A loop lysine flanked by two leucines marks the site on this target, the beta chain of protocatechuate 4,5-dioxygenase from Burkholderiales. The binder is an antibody Fv. Structures and outcomes alike come from computation, and no affinity is measured.

Target sequence: MSASRRPPVELHRLISELVRNPELVARLREAPDQVHEAFGVPEDQRAQLNADPRKALRDLEVHPNLQFKYLGARGLLKLAPATISPFLEKRGPDNGSDC

Starting design: VH: QITLKESGPTLVKPTQTLTLTCTVSGFSLRDDFIHWIRQPPGKALEWLGVIVDENFIVYNAAFMSRLTITKDNSKNQVVLTMNNMDPVDTATYYCARSNGDDDPLDYWGQGTLVTVSS VL: DIQMTQSPSSLSASVGDRVTITCKASQDIDDDLAWYQQKPGKAPKLLIYDATSRATGVPDRFSGSGYGTDFTFTISSLQPEDIATYFCQQLDSSPWTFGQGTKLEIK

This is the structural model for those sequences.
Amino acid sequence: MSASRRPPVELHRLISELVRNPELVARLREAPDQVHEAFGVPEDQRAQLNADPRKALRDLEVHPNLQFKYLGARGLLKLAPATISPFLEKRGPDNGSDC
Amino acid sequence: QITLKESGPTLVKPTQTLTLTCTVSGFSLRDDFIHWIRQPPGKALEWLGVIVDENFIVYNAAFMSRLTITKDNSKNQVVLTMNNMDPVDTATYYCARSNGDDDPLDYWGQGTLVTVSS
Amino acid sequence: DIQMTQSPSSLSASVGDRVTITCKASQDIDDDLAWYQQKPGKAPKLLIYDATSRATGVPDRFSGSGYGTDFTFTISSLQPEDIATYFCQQLDSSPWTFGQGTKLEIK
Repeated sequence: MSASRRPPVELHRLISELVRNPELVARLREAPDQVHEAFGVPEDQRAQLNADPRKALRDLEVHPNLQFKYLGARGLLKLAPATISPFLEKRGPDNGSDC
Repeated sequence: QITLKESGPTLVKPTQTLTLTCTVSGFSLRDDFIHWIRQPPGKALEWLGVIVDENFIVYNAAFMSRLTITKDNSKNQVVLTMNNMDPVDTATYYCARSNGDDDPLDYWGQGTLVTVSS
Repeated sequence: DIQMTQSPSSLSASVGDRVTITCKASQDIDDDLAWYQQKPGKAPKLLIYDATSRATGVPDRFSGSGYGTDFTFTISSLQPEDIATYFCQQLDSSPWTFGQGTKLEIK
């Protein structure tokens, strides 16, 4: 399929901002297409994301790390940590203690 | 060519800490997920956890209290640390790669047998 | 945790036979199922993903089917090199879990 040949530059920029912006994460979760539009994500890419976000991320060839961050922000992870939000700390190696 | 290789001790005494290193080549640790899986002799595979990056690590809850996974992109290494080893932890330990949250384990290391015995 | 139940636990067949192995999930996992081949002393090798898709380089004789909770793995014409244990795995939710395996032997 050649329809999505345009690199997902705007989507990558959006995902980069999610890591440092909890308010953007909340907005993406509540109204994903409004956020996509605000970042200038192309209409054809937005249509794919609206229909099936997992498939869209694969078809647009988003890097797996960035796919994980996007899915985490939207609450769509299948490998979700039991206790950790997308922008909270993992279990810390320095502490070495039980959770 | 994509390769993963586990290294570390093959014999550990009860209560000691196991440290295993997965060294990768042929792909970027920045882009892919590294899982740890173990297989006790004659038993089913057990998924231990996955590291995506330093901020996103998922552990199997059954091992979470004893398990730490870390990643050093500059060395192409992922490290598993498992505390308080017991003879029931005797297993072949594998590292393996996936390309996403629900993608399969497409490349595995050879595995390393770790025996926990007095 | 999602339990994966395989049957049979072992199977003996002749070269050229059609072999069928089943895997049942304790809850609906859509098509998030993989099949692996593990030869003695070796790491598992991915054969099938998304329940039905063959991984790169996997011969046509290997196939998978199913959706939801009931899945089937088939070798259409058994070859001598297919001696192995075969595992299913669900990838729908954490923790990822594996079936206990089916040991396949050639008569």

Binder residues are marked HC (heavy chain) or LC (light chain) and numbered sequentially along each chain; unmarked residues are the target's. Each trial is compared with the baseline, the best design so far.

## Trial 1

Problem: Categorise the predicted effect of HC N99Y: affinity-enhancing, affinity-reducing or affinity-neutral.

Solution: Predicted to be affinity-reducing. A small amide in CDR-H3 becomes a bulky aromatic ring. Neither this variant nor the starting design is placed reliably on the target, so contacts cannot explain the result.

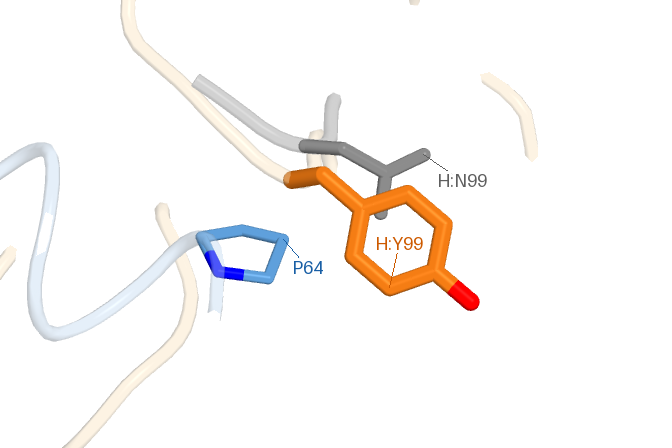
HC N99Y with P64, showing the old side chain in grey, the new one in orange and the target in blue. Only one of the repeated predictions is pictured each time, with dashes for its possible hydrogen bonds; the description keeps to bonds found in a majority of the models.

## Trial 2

Problem: Is predicted binding enhanced by HC N99Y with LC S94V?

Solution: No, predicted binding is diminished. Trading a CDR-L3 hydroxyl for a hydrophobic branch does not rescue the tyrosine, and the binding geometry remains uncertain.

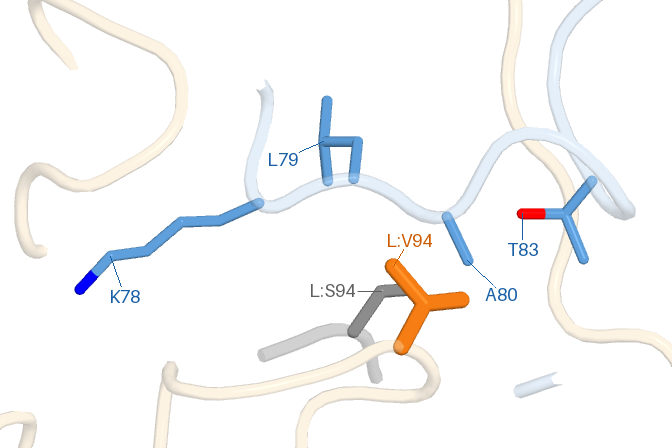
LC S94V with K78, L79, A80 and T83.

## Trial 3

Problem: Briefly, what is the expected effect of HC Y59Q with LC S94W?

Solution: Expected to diminish binding. CDR-H2 loses an aromatic side chain while CDR-L3 gains one. Neither substitution is isolated, and there are no dependable contacts to compare.

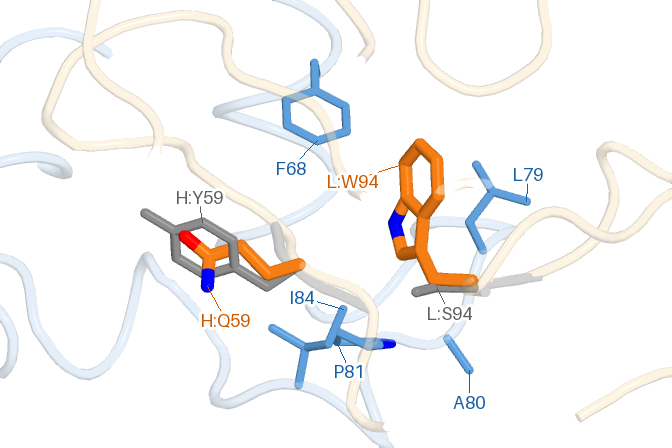
LC S94W and HC Y59Q with F68, L79 and I84, the old binder overlaid on the new pose.

## Trial 4

Problem: Categorise the predicted effect of HC V52L with HC F56Y.

Solution: Affinity-reducing in the model. Both CDR-H2 side chains grow, by a carbon and a hydroxyl respectively. Without a settled pose, the cause stays open.

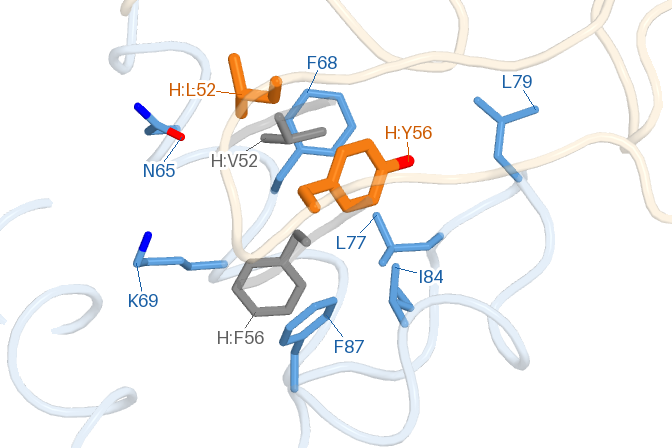
HC V52L and HC F56Y with N65, F68, K69 and L79.

## Trial 5

Problem: Does HC D53E enhance predicted binding?

Solution: No, the prediction is essentially unaltered, and the baseline stays. Glutamate carries the same charge farther out from CDR-H2, but only grazes N65 and K69, probably too lightly to matter.

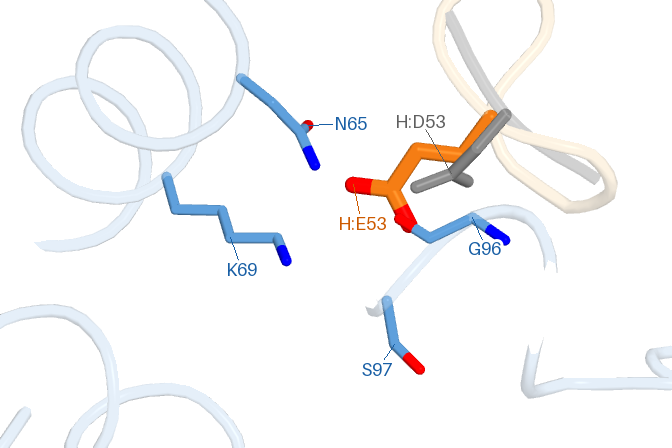
HC D53E with N65 and K69, the old binder overlaid on the new pose.

## Trial 6

Problem: What is the expected effect of HC V52T with HC F56Y?

Solution: Expected to diminish binding. Threonine keeps valine's branched shape but is more polar, and the pose is unresolved. HC F56Y also appears in trial 4, which makes it a suspect without isolating it.

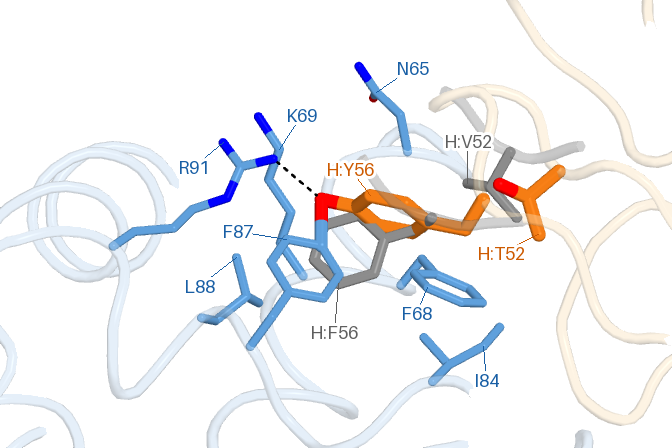
HC V52T and HC F56Y with N65, F68 and K69.

## Trial 7

Problem: Categorise the predicted effect of LC D32E with LC S94L.

Solution: Predicted to be affinity-neutral, so neither is kept. The CDR-L1 acid lengthens and the CDR-L3 serine turns hydrophobic, with no trustworthy geometry to interpret.

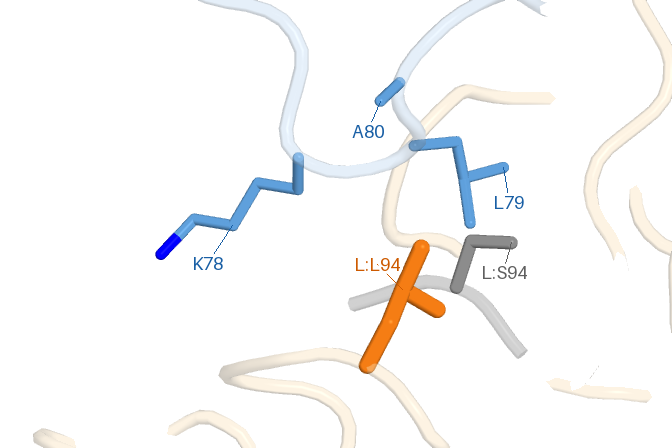
LC S94L with K78, L79 and A80.

## Trial 8

Problem: Is predicted binding enhanced by HC D32Y?

Solution: Yes, predicted binding is enhanced, and this becomes the baseline. The binder now has a defined pose, yet the CDR-H1 tyrosine makes no lasting contact with the target. The benefit may be indirect, perhaps through the shape of the loop or the removal of a charge.

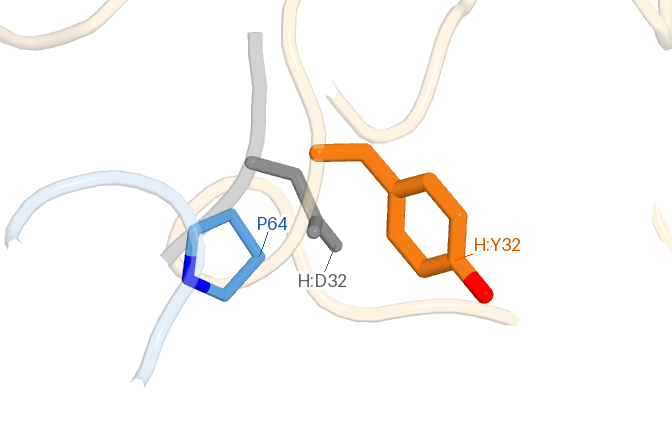
HC D32Y with P64.

## Trial 9

Problem: In short, how is HC Y59W expected to affect binding?

Solution: Expected to have essentially no effect, so it is not kept. The CDR-H2 tyrosine has no steady target partner, whereas tryptophan brushes T83 and I84. Elsewhere, HC D101 stops packing against R54. The small gain and loss may cancel.

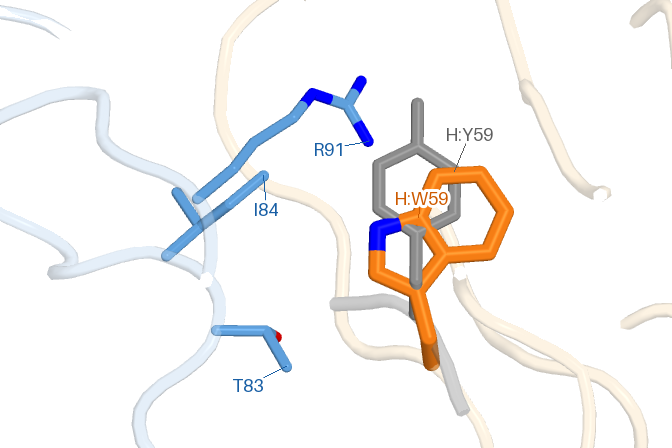
HC Y59W with T83, I84 and R91.

## Trial 10

Problem: Categorise the predicted effect of HC D102S with LC S94M.

Solution: Predicted to be affinity-reducing. In the baseline, HC D102 in CDR-H3 forms salt bridges with R54 and K78. LC S94 hydrogen-bonds to the backbone of K78 and L79 and rests against L79. The variant no longer docks reliably. Serine may be too short to engage the basic pair, and methionine lacks a hydroxyl for the backbone, but their effects cannot be separated.

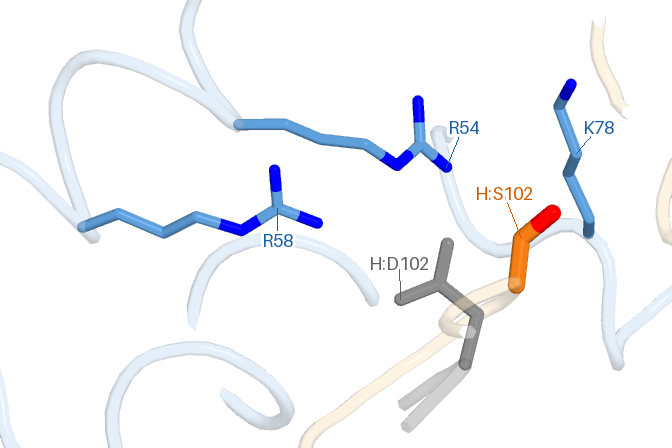
HC D102S with R54, R58 and K78.

## Trial 11

Problem: Does HC V52W with HC D102N enhance predicted binding?

Solution: No, predicted binding is essentially unaltered, and the baseline stays. Tryptophan lies against N65 and F68, as valine does. Asparagine gives up both salt bridges but still touches R54 and K78, hydrogen-bonding to R54.

As the pose shifts, LC D50 pairs with R58 and HC F56 reaches L77 and L79. Meanwhile, HC F33 leaves P64, HC W47 leaves L79, and HC D53 loses its salt bridge to K69. These exchanges plausibly balance.

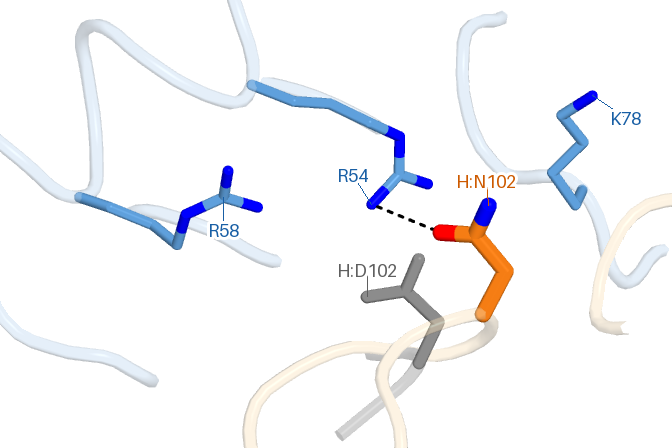
HC D102N with R54, R58 and K78.

## Trial 12

Problem: What is the expected effect of HC V52G?

Solution: Expected to diminish binding greatly. Glycine removes the side chain that sits against N65 and F68, and the pose becomes uncertain. Lost hydrophobic packing and a floppier CDR-H2 are both likely contributors.

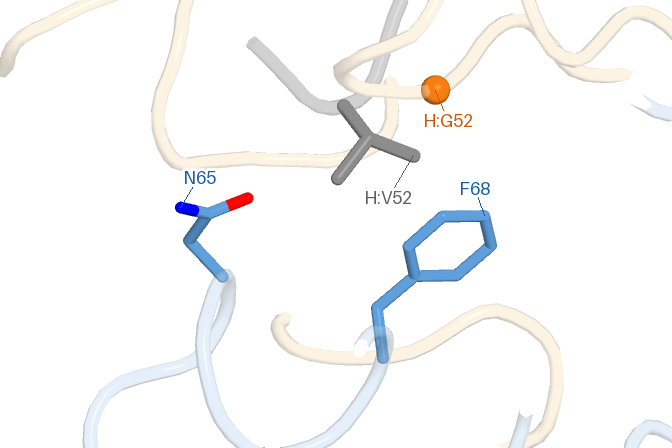
HC V52G with N65 and F68.

## Trial 13

Problem: Categorise the predicted effect of HC F56I with HC D103S.

Solution: Predicted to be affinity-enhancing, and both join the baseline. Phenylalanine contacts F68 and K69; the smaller isoleucine contacts N65 and F68. In CDR-H3, an aspartate that only skims R58 becomes a serine that hydrogen-bonds to it.

The binder shifts, so that the HC N99 backbone bonds to Q67, HC D101 meets L71, and LC D92 pairs with K78. HC D53 loses its salt bridge to K69, while HC D102 loses its bridge to R54 and its packing on K78. Better fit may outweigh the lost charge pairs, though neither substitution can take sole credit.

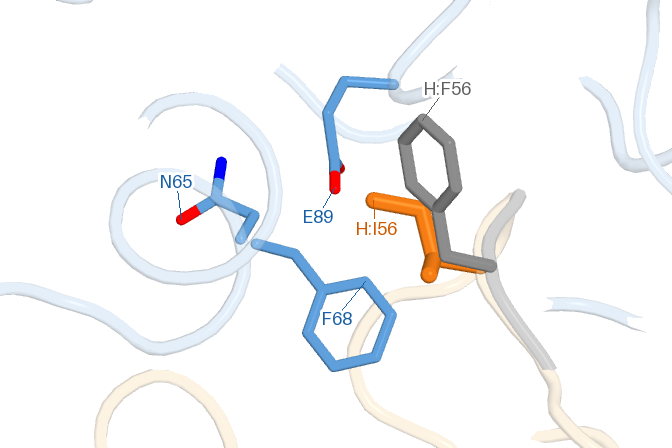
HC F56I with N65 and F68, the old binder overlaid on the new pose.

## Trial 14

Problem: Is predicted binding enhanced by HC Y59H with HC L105F?

Solution: Yes, enhanced in the model, and both are carried forward. Neither the CDR-H2 nor the CDR-H3 position touches the target consistently, before or after. Elsewhere, HC V50 gains packing on L79, HC D102 regains it on K78, and LC S94 bonds to the L79 backbone. Lost in return are HC F33 against F68, HC D102 against R54, and the LC D92 salt bridge to K78. The pair may act by adjusting how the loops sit.

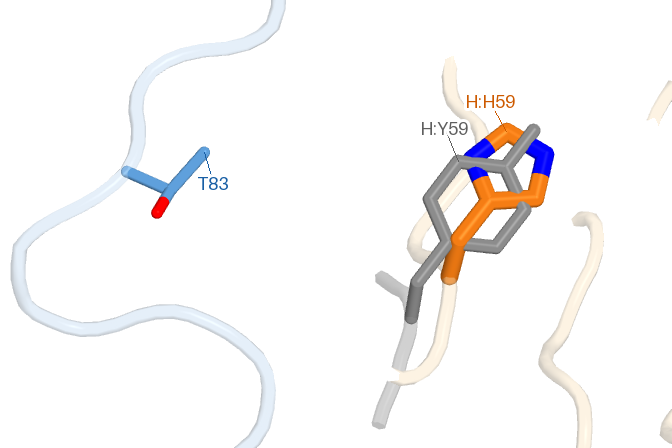
HC Y59H with T83.

## Trial 15

Problem: Briefly, what is HC V52L expected to do to binding?

Solution: Expected to diminish it greatly. Valine contacts both P64 and F68, while leucine keeps only F68. The pose moves, breaking the HC R30 backbone bond to H63 and parting HC F33 from L79 and HC D53 from N65. Since tryptophan is tolerated in trial 11, albeit in another background, shape seems a likelier cause than size alone.

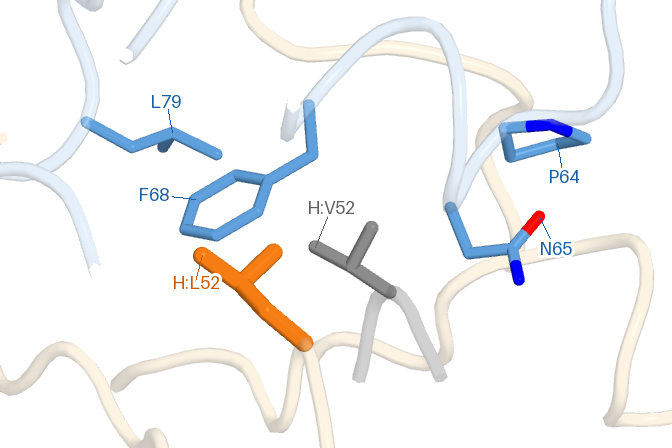
HC V52L with P64, N65, F68 and L79.

## Trial 16

Problem: Categorise the predicted effect of HC D53E with HC D101R.

Solution: Predicted to be strongly affinity-reducing. HC D101 in CDR-H3 forms a salt bridge with R54, nestles against L71, L77 and K78, and hydrogen-bonds to the K78 and L79 backbone. The variant adopts a different pose, with arginine touching only P64. HC E53 trades N65 for V19 and a salt bridge with K69. HC D53E alone is neutral in trial 5, on an earlier baseline, so charge reversal beside basic residues is the likelier cause.

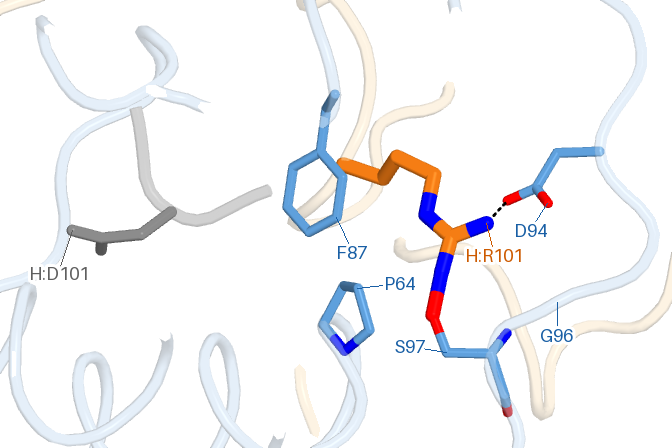
HC D101R with P64, F87 and D94, the old binder overlaid on the new pose.

## Trial 17

Problem: Does HC I56Y enhance predicted binding?

Solution: No, predicted binding is diminished. Tyrosine keeps F68, loses N65, reaches L77 and P81, and bonds to the L79 backbone. The shifted pose brings HC F33 and HC D101 onto F68 and lets the LC L91 backbone bond to K78. However, HC R30 and HC D31 lose their hydrogen bonds to H63, and HC F33 leaves P64. The new contacts apparently fail to repay that loss of CDR-H1 anchoring.

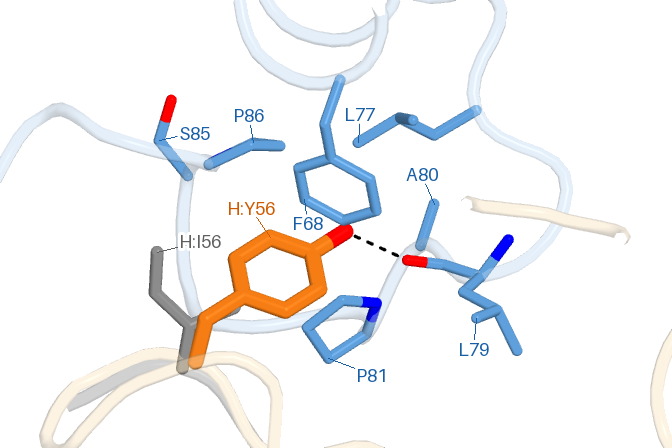
HC I56Y with F68, L77, L79 and P81, the old binder overlaid on the new pose.

## The best design

The best design comes from trial 14 and carries HC D32Y, HC F56I, HC Y59H, HC D103S and HC L105F. Its interface is confidently modelled, and its predicted binding is far better than the starting design's.

Final sequence: VH: QITLKESGPTLVKPTQTLTLTCTVSGFSLRDYFIHWIRQPPGKALEWLGVIVDENIIVHNAAFMSRLTITKDNSKNQVVLTMNNMDPVDTATYYCARSNGDDSPFDYWGQGTLVTVSS VL: DIQMTQSPSSLSASVGDRVTITCKASQDIDDDLAWYQQKPGKAPKLLIYDATSRATGVPDRFSGSGYGTDFTFTISSLQPEDIATYFCQQLDSSPWTFGQGTKLEIK

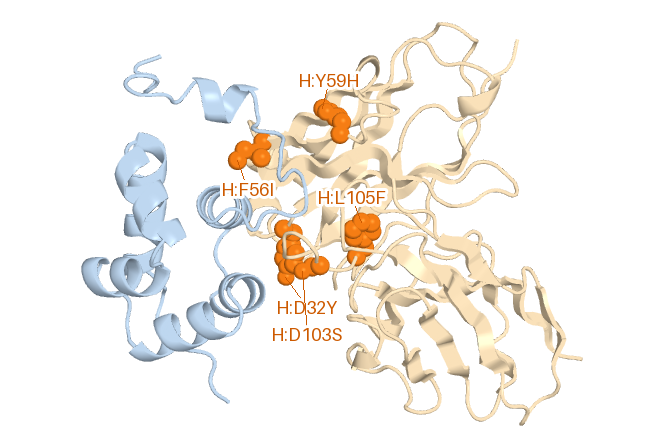
The final complex, with the target pale blue, the binder pale orange and side chains that differ from the start as orange spheres.

## What this target wants

The predictions favour acids facing the basic patch: HC D101 for R54, HC D102 for R58 and K78, and LC D32 for K78. They also favour hydrogen bonds from HC R30 and HC D31 to H63, and from the small LC S94 to the L79 backbone.

Hydrophobic side chains supply much of the remaining modelled interface. HC F33, HC W47, HC V50, HC V58 and LC W96 surround L79, while the compact, beta-branched HC V52 and HC I56 suit F68. Positions without steady contacts matter too, as HC Y32 shows.

The predictions argue against glycine or leucine at HC 52, tyrosine at HC 56 or HC 99, and probably a positive charge at HC 101. They favour checking the whole interface, since a side chain can gain contacts of its own while costing others elsewhere.